Q: What surface of the target does the binder cover?

A: The target is a 3-hydroxyacyl-ACP dehydratase from Prevotella. The binder, an 88-residue helical miniprotein, covers a largely nonpolar patch formed by short helical stretches, loops and neighboring strands. The structures, like every effect on binding described here, come from computation and not from experiment.

Q: The sequences are these.

Target: MILQNQLYTISDHKTEGGKDIFTVALNPECFIYKAHFPGNPITPGVCIVQTCAELLGEITGKKMEIIAAKDIKFLNVLSPLTTATVDFAFSAVASDGDNTTAKISVTDGNEVFATVAFTCSAH

Starting binder: EEEEGEFFFEGYPEDFSEEEEREYERLFLKARREYERIMMEPPPRGRFELRIMKLFLSIYSRVIRNKGGFSAEERREIIREMREVLSQ

Folding the sequences together gives this model.
């Protein structure tokens, strides 16, 4: 894990209708936020996608590497100053050999911050 | 000692030459421009753009690991990674 327990921590993990939902707490003290951006911490888009891959690893029990992105949308700015916790809701999780595809919605129930559709490969 | 309001080293490690600093800055500006373009209009549309995204993950990972400070060796590794990705 690159980001887990540095940029975010998992505060809850539940399954609804066979779909995994992780609630994560953002860490405003993470050194990434000092660089991105001083005085205005914003979660880098690449870090949102990597968090999806790390959480997919929790679902599959395997270390996941992003190998393709089918669709990514960054819809609203995700800042630890305005959003302390956020849900990563997984759908369409499907594995074929070492490859796993997934769709993720990143939301706090009020805003959708991102949607991600990607393929990861197991190490 | 030093807390740093910025992750990127304003100063340099003592054994990092002016030429290395120029090369680092040149490569970083090129890579950052590509990264920003990708994040403004995602997803990455091929192998090059995916590798740019992963390059910035590697840089952020190093920022965390080094608590915002980069040694000369860390910066040289970043130069190598940037060269490799940008030589596509």
């Amino acid at each position: 894990m690159i980001l887990q327990n540095q940029l975010y921590t998992i505060s809850d993990h539940k399954t609804e209708g066979g779909k995994d939902i992780f609630t994560v707490a953002l860490n405003p003290e993470c050194f990434i936020y000092k660089a991105h951006f001083p005085g205005n911490p914003i979660t880098p888009g690449v870090c949102i996608v990597q968090t999806c891959a790390e959480l997919l690893g929790e679902i599959t029990g395997k270390k996941m590497e992003i190998i393709a992105a089918k669709d990514i949308k960054f819809l609203n700015v995700l800042s630890p100053l305005t959003t302390a916790t956020v849900d990563f809701a997984f759908s369409a999780v499907a594995s074929d050999g070492d490859n796993t595809t997934a769709k993720i919605s990143v939301t706090d129930g009020n805003e959708v911050f991102a949607t991600v559709a990607f393929t990861c490969s197991a190490h | 000692e030093e807390e740093e309001g910025e992750f990127f080293f304003e100063g340099y490690p003592e054994d990092f030459s002016e030429e290395e600093e120029r090369e680092y800055e040149r490569l970083f500006l090129k890579a950052r421009r590509e990264y920003e373009r990708i994040m403004m209009e995602p997803p990455p549309r091929g192998r090059f753009e995916l590798r740019i995204m992963k390059l910035f993950l590697s840089i952020y990972s190093r920022v965390i690991r080094n608590k915002g400070g980069f040694s000369a060796e860390e910066r040289r590794e970043i130069i190598r990674e940037m060269r490799e990705v940008l030589s596509q």

Each mutant is compared with the parent, the best binder so far. What does K to L at position 54 do, together with I to L at position 64?

A: The pair is predicted to impair binding severely, leaving no reliable pose. In the parent's third helix, K54 makes a salt bridge to target E65 and a hydrogen bond to the backbone of target I66. Leucine's side chain can do neither. Binder I64 rests on target Q6, C30 and I32, so either change could matter.

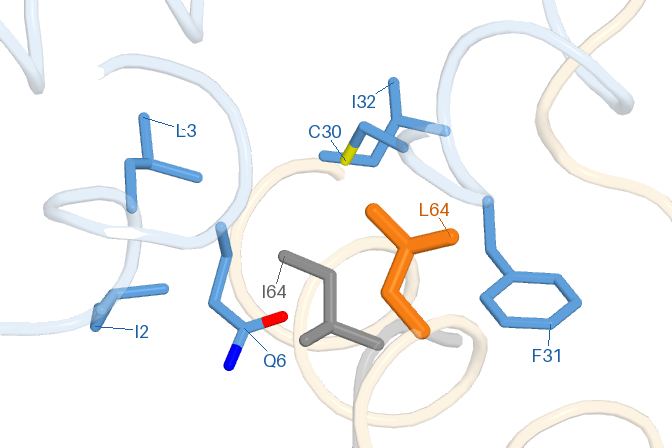
I to L at position 64, overlaid on the parent's pose near target Q6, C30 and I32, with the old side chain gray, the new one orange and target residues blue. In every panel, a dashed line is a polar contact in that particular model; the text follows the consensus of the predictions, so the two can differ.

Q: What about L to E at position 50 and L to R at position 57?

A: They are computed to be highly unfavorable, and the binder's placement becomes uncertain. Parent L50 touches target I67, while L57 lies against target V46 and Q50. Charged groups probably suit these greasy contacts poorly.

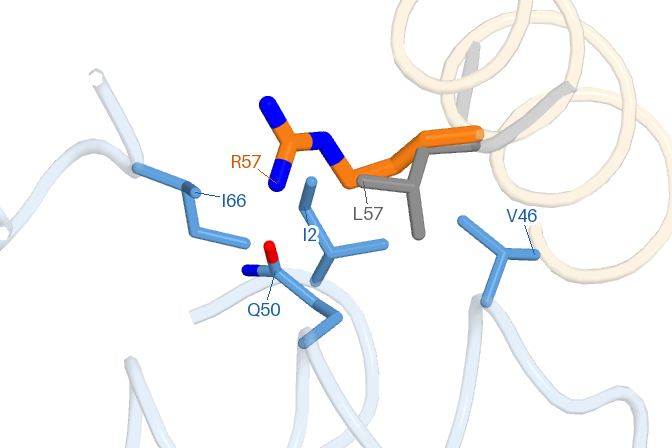
L to R at position 57, overlaid on the parent's pose near target V46 and Q50.

Q: And E to S at position 6, L to A at position 50 and K to L at position 54?

A: This mutant is predicted to diminish binding sharply, with no trustworthy pose. Binder E6 has no stable contact to lose. More plausibly, alanine falls short of target I67, or the missing salt bridge to target E65 hurts.

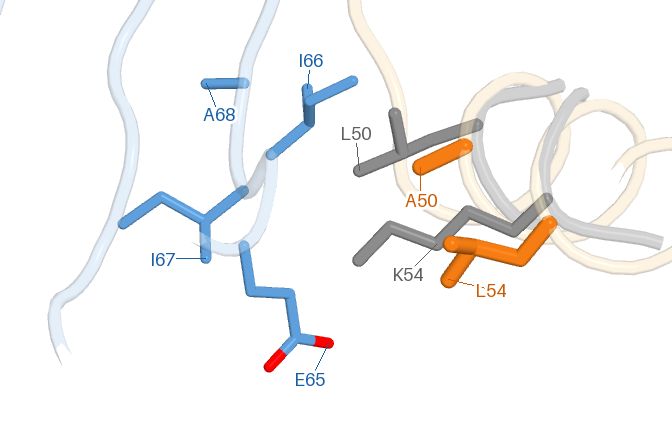
K to L at position 54 and L to A at position 50, overlaid on the parent's pose near target E65, I66 and I67.

Q: How do V to D at position 63 and I to V at position 64 fare?

A: They are predicted to be strongly deleterious, and no dependable complex emerges. Aspartate would put a charge where binder V63 meets the ring of target F31, and valine would shorten the side chain reaching target C30 and I32.

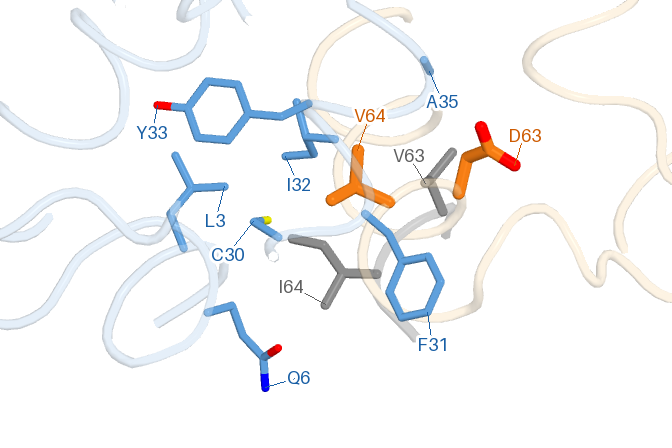
V to D at position 63 and I to V at position 64, overlaid on the parent's pose near target C30, F31 and I32.

Q: Take P to L at position 42, L to R at position 57 and V to Y at position 63.

A: The combination is predicted to impair binding greatly, and its pose is doubtful. Binder loop residue P42 sits on target I72 and F74, so leucine may disturb that fit. Arginine again brings charge toward target V46, and tyrosine might crowd target F31.

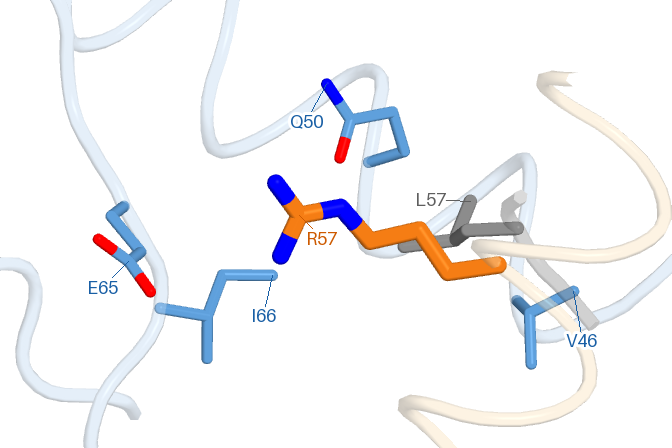
L to R at position 57, with target V46, Q50, E65 and I66.

Q: What follows from F to D at position 7 and M to F at position 39?

A: The result is computed to be very unfavorable, without a convincing pose. F7, in the binder's first helix, covers target A35, a nonpolar contact ill suited to aspartate. M39, in the second helix, fits against target G45 and F74, where a rigid ring may adapt less easily.

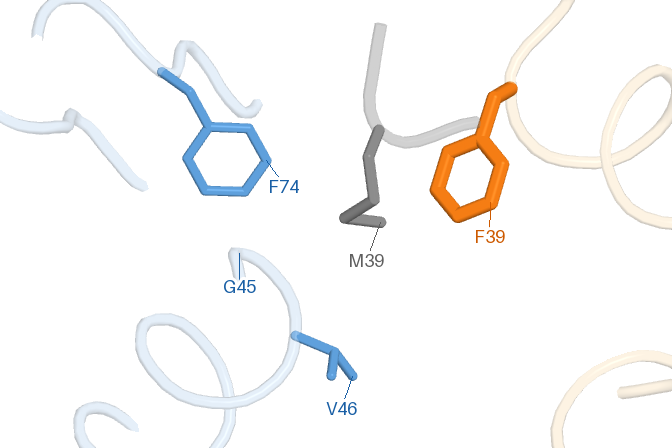
M to F at position 39, overlaid on the parent's pose near target G45 and F74.

Q: And F to Q at position 7, P to I at position 42 and I to Y at position 64?

A: These are predicted to diminish binding drastically, and the model cannot place the binder reliably. The binder gives up its ring on target A35 and its proline on target I72 and F74, while tyrosine may be too large beside target C30 and I32.

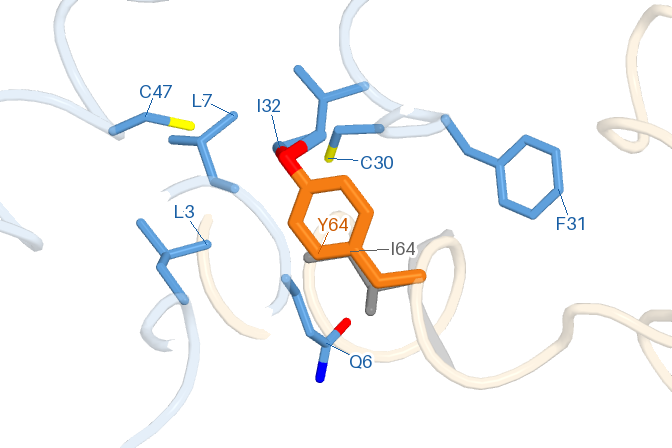
I to Y at position 64, with target Q6, C30, F31 and I32.

Q: What of Y to W at position 35, P to N at position 43 and Y to W at position 60?

A: This mutant is predicted to impair binding. Binder W35 keeps target V46 and adds F74, but W60 loses target V46, and N43 drops proline's contacts with target A69, D71 and I72. The pose shifts: binder F56 reaches target V46, while binder M39 leaves target G45 and binder P42 leaves target I72 and F74. The larger rings may be displacing the binder.

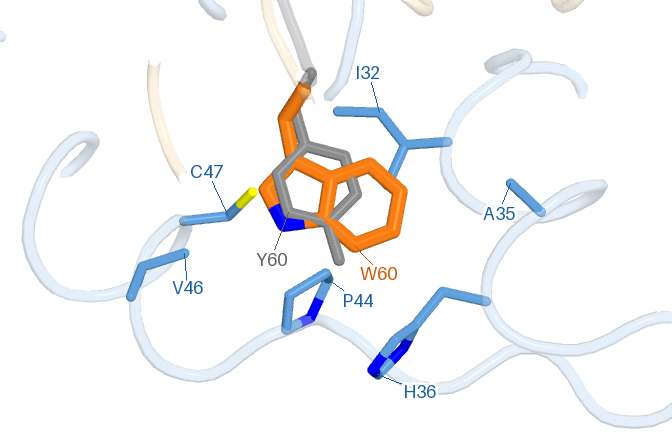
Y to W at position 60, with target I32, H36, P44, V46 and C47.

Q: How about Y to D at position 60 and K to F at position 67?

A: They are predicted to be severely deleterious, with no credible pose. Binder Y60 nestles among target I32, H36, P44, V46 and C47, and a small charged residue would probably leave that pocket unfilled. The change at binder loop residue K67, which lies on target F31, may contribute too.

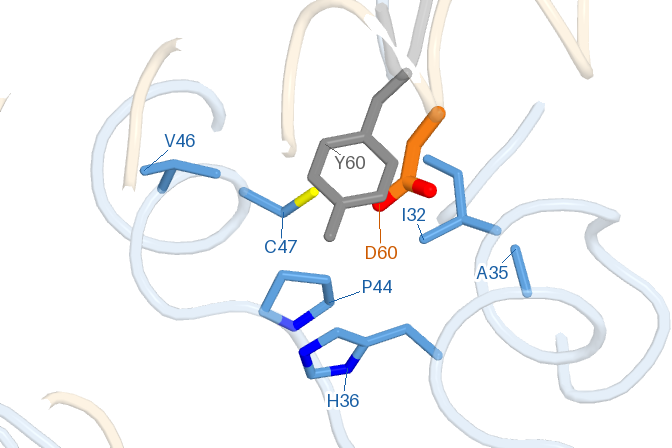
Y to D at position 60, with target I32, H36, P44, V46 and C47.

Q: Consider L to N at position 57 with K to V at position 67.

A: The pair is computed to be deeply unfavorable, and docking becomes uncertain. Asparagine offers target V46 a polar group in place of leucine's hydrocarbon, and valine may lack lysine's reach toward target F31.

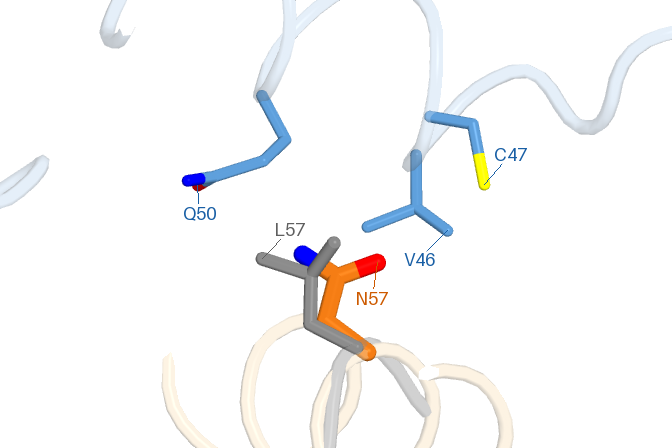
L to N at position 57, overlaid on the parent's pose near target V46, C47 and Q50.

Q: What do Y to T at position 35 and G to M at position 68 do?

A: They are predicted to diminish binding greatly, leaving the pose unresolved. Threonine is probably too short to replace binder Y35 against target V46. Binder G68 only grazes target F31, but its loop may need glycine's flexibility.

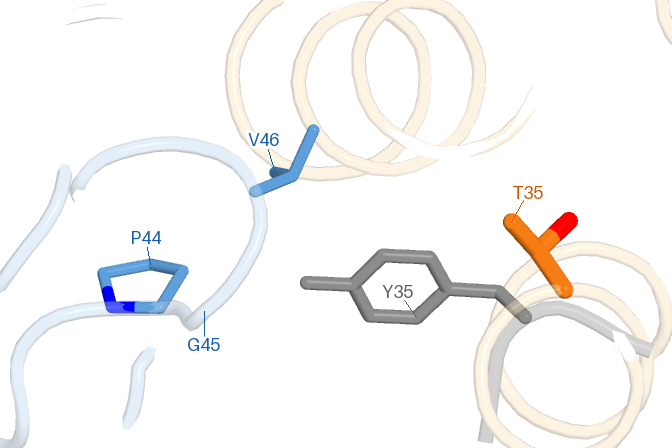
Y to T at position 35, overlaid on the parent's pose near target P44, G45 and V46.

Q: And E to R at position 4 with E to R at position 6?

A: This is predicted to improve binding, and the mutant becomes the parent. Neither first-helix position touches the target consistently before or after, so contacts do not explain it. The added positive charge might suit a target with more acidic than basic residues.

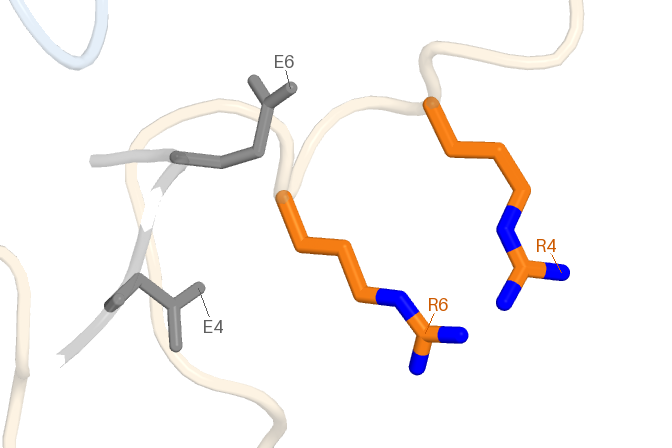
E to R at positions 4 and 6, with the old binder overlaid on the new pose and no target residue close enough to draw.

Q: What about P to V at position 42, Y to K at position 60 and I to F at position 64?

A: The set is predicted to be strongly deleterious and yields no reliable pose. Lysine would put a charge in the pocket around target I32 and V46. Phenylalanine may crowd target C30, and valine replaces the proline that meets target I72 and F74.

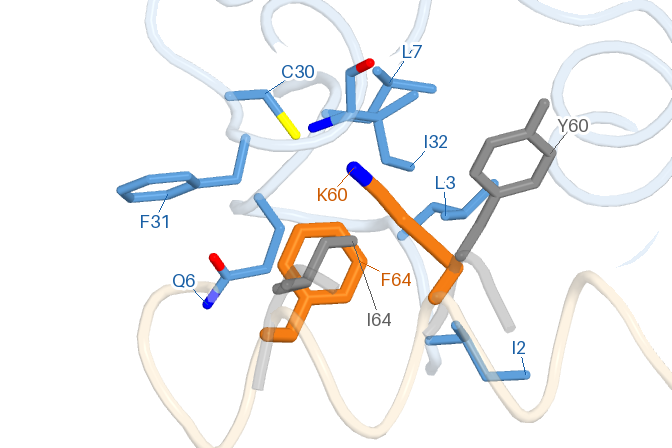
Y to K at position 60 and I to F at position 64, overlaid on the parent's pose near target C30, F31 and I32.

Q: How do E to R at position 25, R to Y at position 32 and Y to F at position 60 fare?

A: Together they are predicted to boost binding, and all three carry forward. Binder F60 keeps tyrosine's pocket contacts, suggesting that the hydroxyl is dispensable. In the second helix, Y32 brushes target H36 and F37 where arginine had no steady partner, and position 25 stays out of contact. Binder F7 also gains target K34, and binder V63 gains target A35. No substitution can be credited alone.

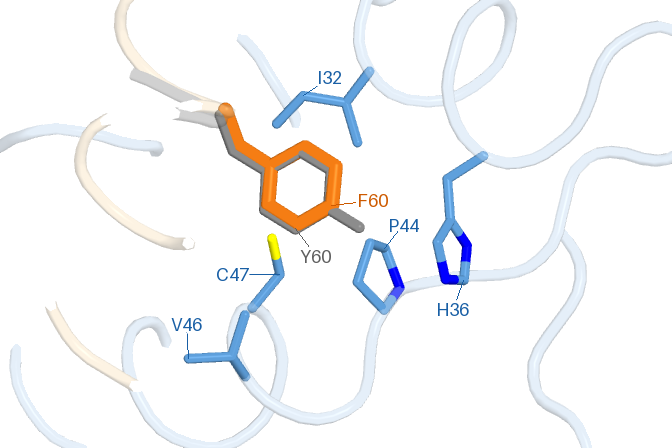
Y to F at position 60, with target I32, H36, P44, V46 and C47.

Q: Take P to R at position 43 and R to K at position 45.

A: The pair is predicted to be beneficial, making this the parent. Binder R43 gives up proline's contacts with target A69, D71 and I72 and only skims K70. But binder K45, unlike the earlier arginine, lies against target A69 and I72 and forms a backbone-to-backbone hydrogen bond with A69. Binder P44 gains target K70, and binder Y35 bonds to the backbone of target V46, though binder L50 leaves target I67. The loop seems to settle differently along the strand.

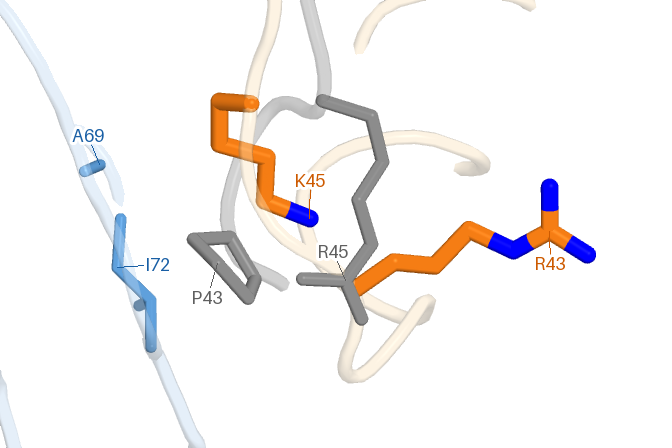
P to R at position 43 and R to K at position 45 near target A69 and I72, with the old binder overlaid on the new pose.

Q: What happens with K to Y at position 45 and K to G at position 67?

A: They are computed to be unfavorable. Binder Y45 preserves lysine's backbone bond and packing, but G67 retains little contact with target F31, which may explain the decline. Binder V63 gains target I32, while binder F7 loses target K34, binder Y32 loses target F37, and binder Y35 loses its bond to the backbone of target G45.

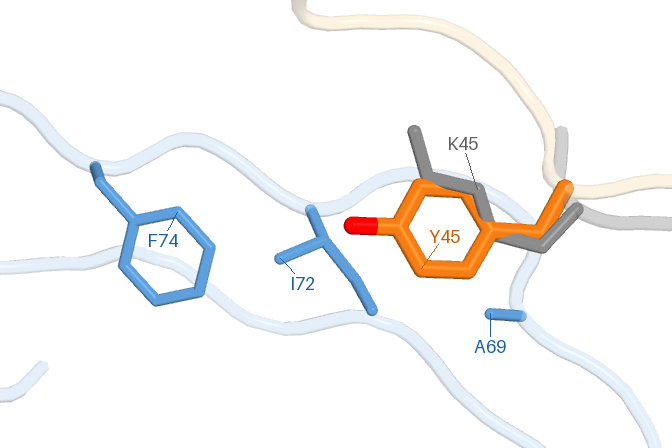
K to Y at position 45, with target A69, I72 and F74.

Q: And F to M at position 28 with I to L at position 64?

A: This is predicted to diminish binding. Binder L64 keeps target Q6 and I32 but loses C30, hinting that isoleucine's branching fits better. Binder F8 leaves target A35, and binder L57 trades target I2 for V46. Position 28 has no stable target contact either way, though it could affect the binder's own packing.

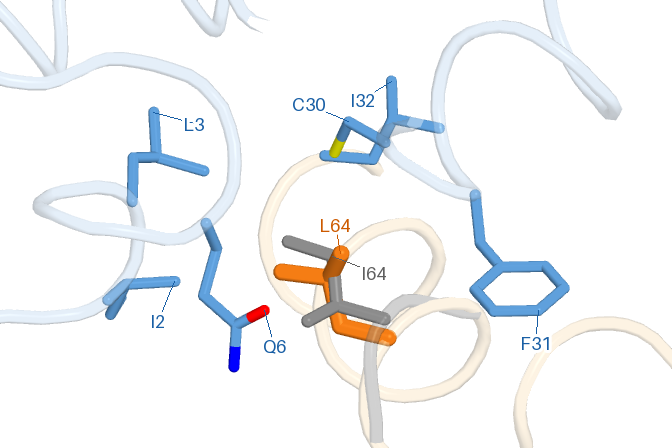
I to L at position 64, with target Q6, C30 and I32.

Q: What about R to F at position 4, Y to Q at position 35 and L to F at position 57?

A: The mutant is predicted to impair binding severely. Binder R4 by now touches target F37, and phenylalanine adds H36. Binder F57 adds target L3 to I2 and Q50, and binder M53 gains target V49 and I72. However, binder Q35 scarcely reaches target V46 and loses tyrosine's hydrogen bonds to the backbone of target G45 and V46, while binder Y32 leaves target F37. These losses plausibly outweigh the added packing.

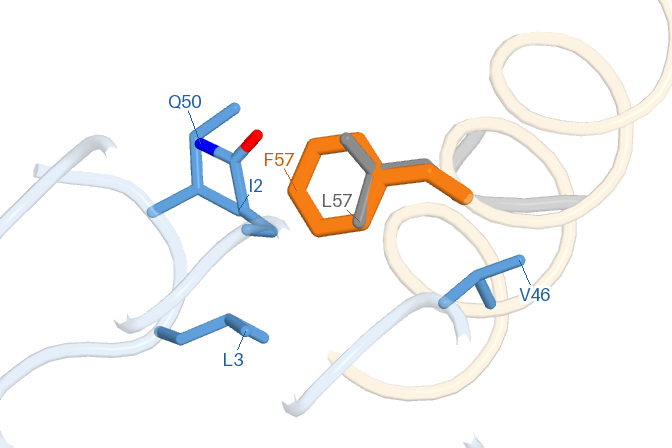
L to F at position 57, with target I2, L3, V46 and Q50.

Q: Which design comes out best?

A: The current parent, with R4, R6, R25, Y32, R43, K45 and F60. It is predicted to improve binding greatly over the start, with a confidently modelled interface.

Its sequence is: EEERGRFFFEGYPEDFSEEEEREYRRLFLKAYREYERIMMEPRPKGRFELRIMKLFLSIFSRVIRNKGGFSAEERREIIREMREVLSQ

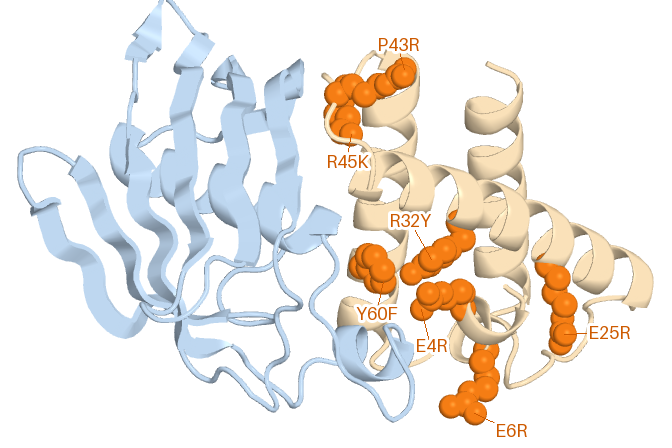
The final complex, with the target pale blue, the binder pale orange and side chains that differ from the start as orange spheres.

Q: What does this target want from a binder?

A: Every mutant combines substitutions, so single-position lessons are inferences. The predictions favor a nonpolar third-helix face: phenylalanine at 60 in the pocket of target I32, H36, P44, V46 and C47, isoleucine at 64 by target C30, and M53, L57 and V63 around them. Binder K67 lends its long chain to target F31, binder F7 and F8 cover target A35, and binder M39 meets target G45 and F74.

They also favor well-placed hydrogen bonds, from binder Y35 to the backbone of target G45 and V46, binder Y32 to target H36, and the backbone of binder K45 to target A69. Arginines at 4 and 6 end up beside target F37 and P38. The predictions argue against charge at 7, 57, 60 or 63, reshaping the side chain at 64, and shrinking those at 35 or 67.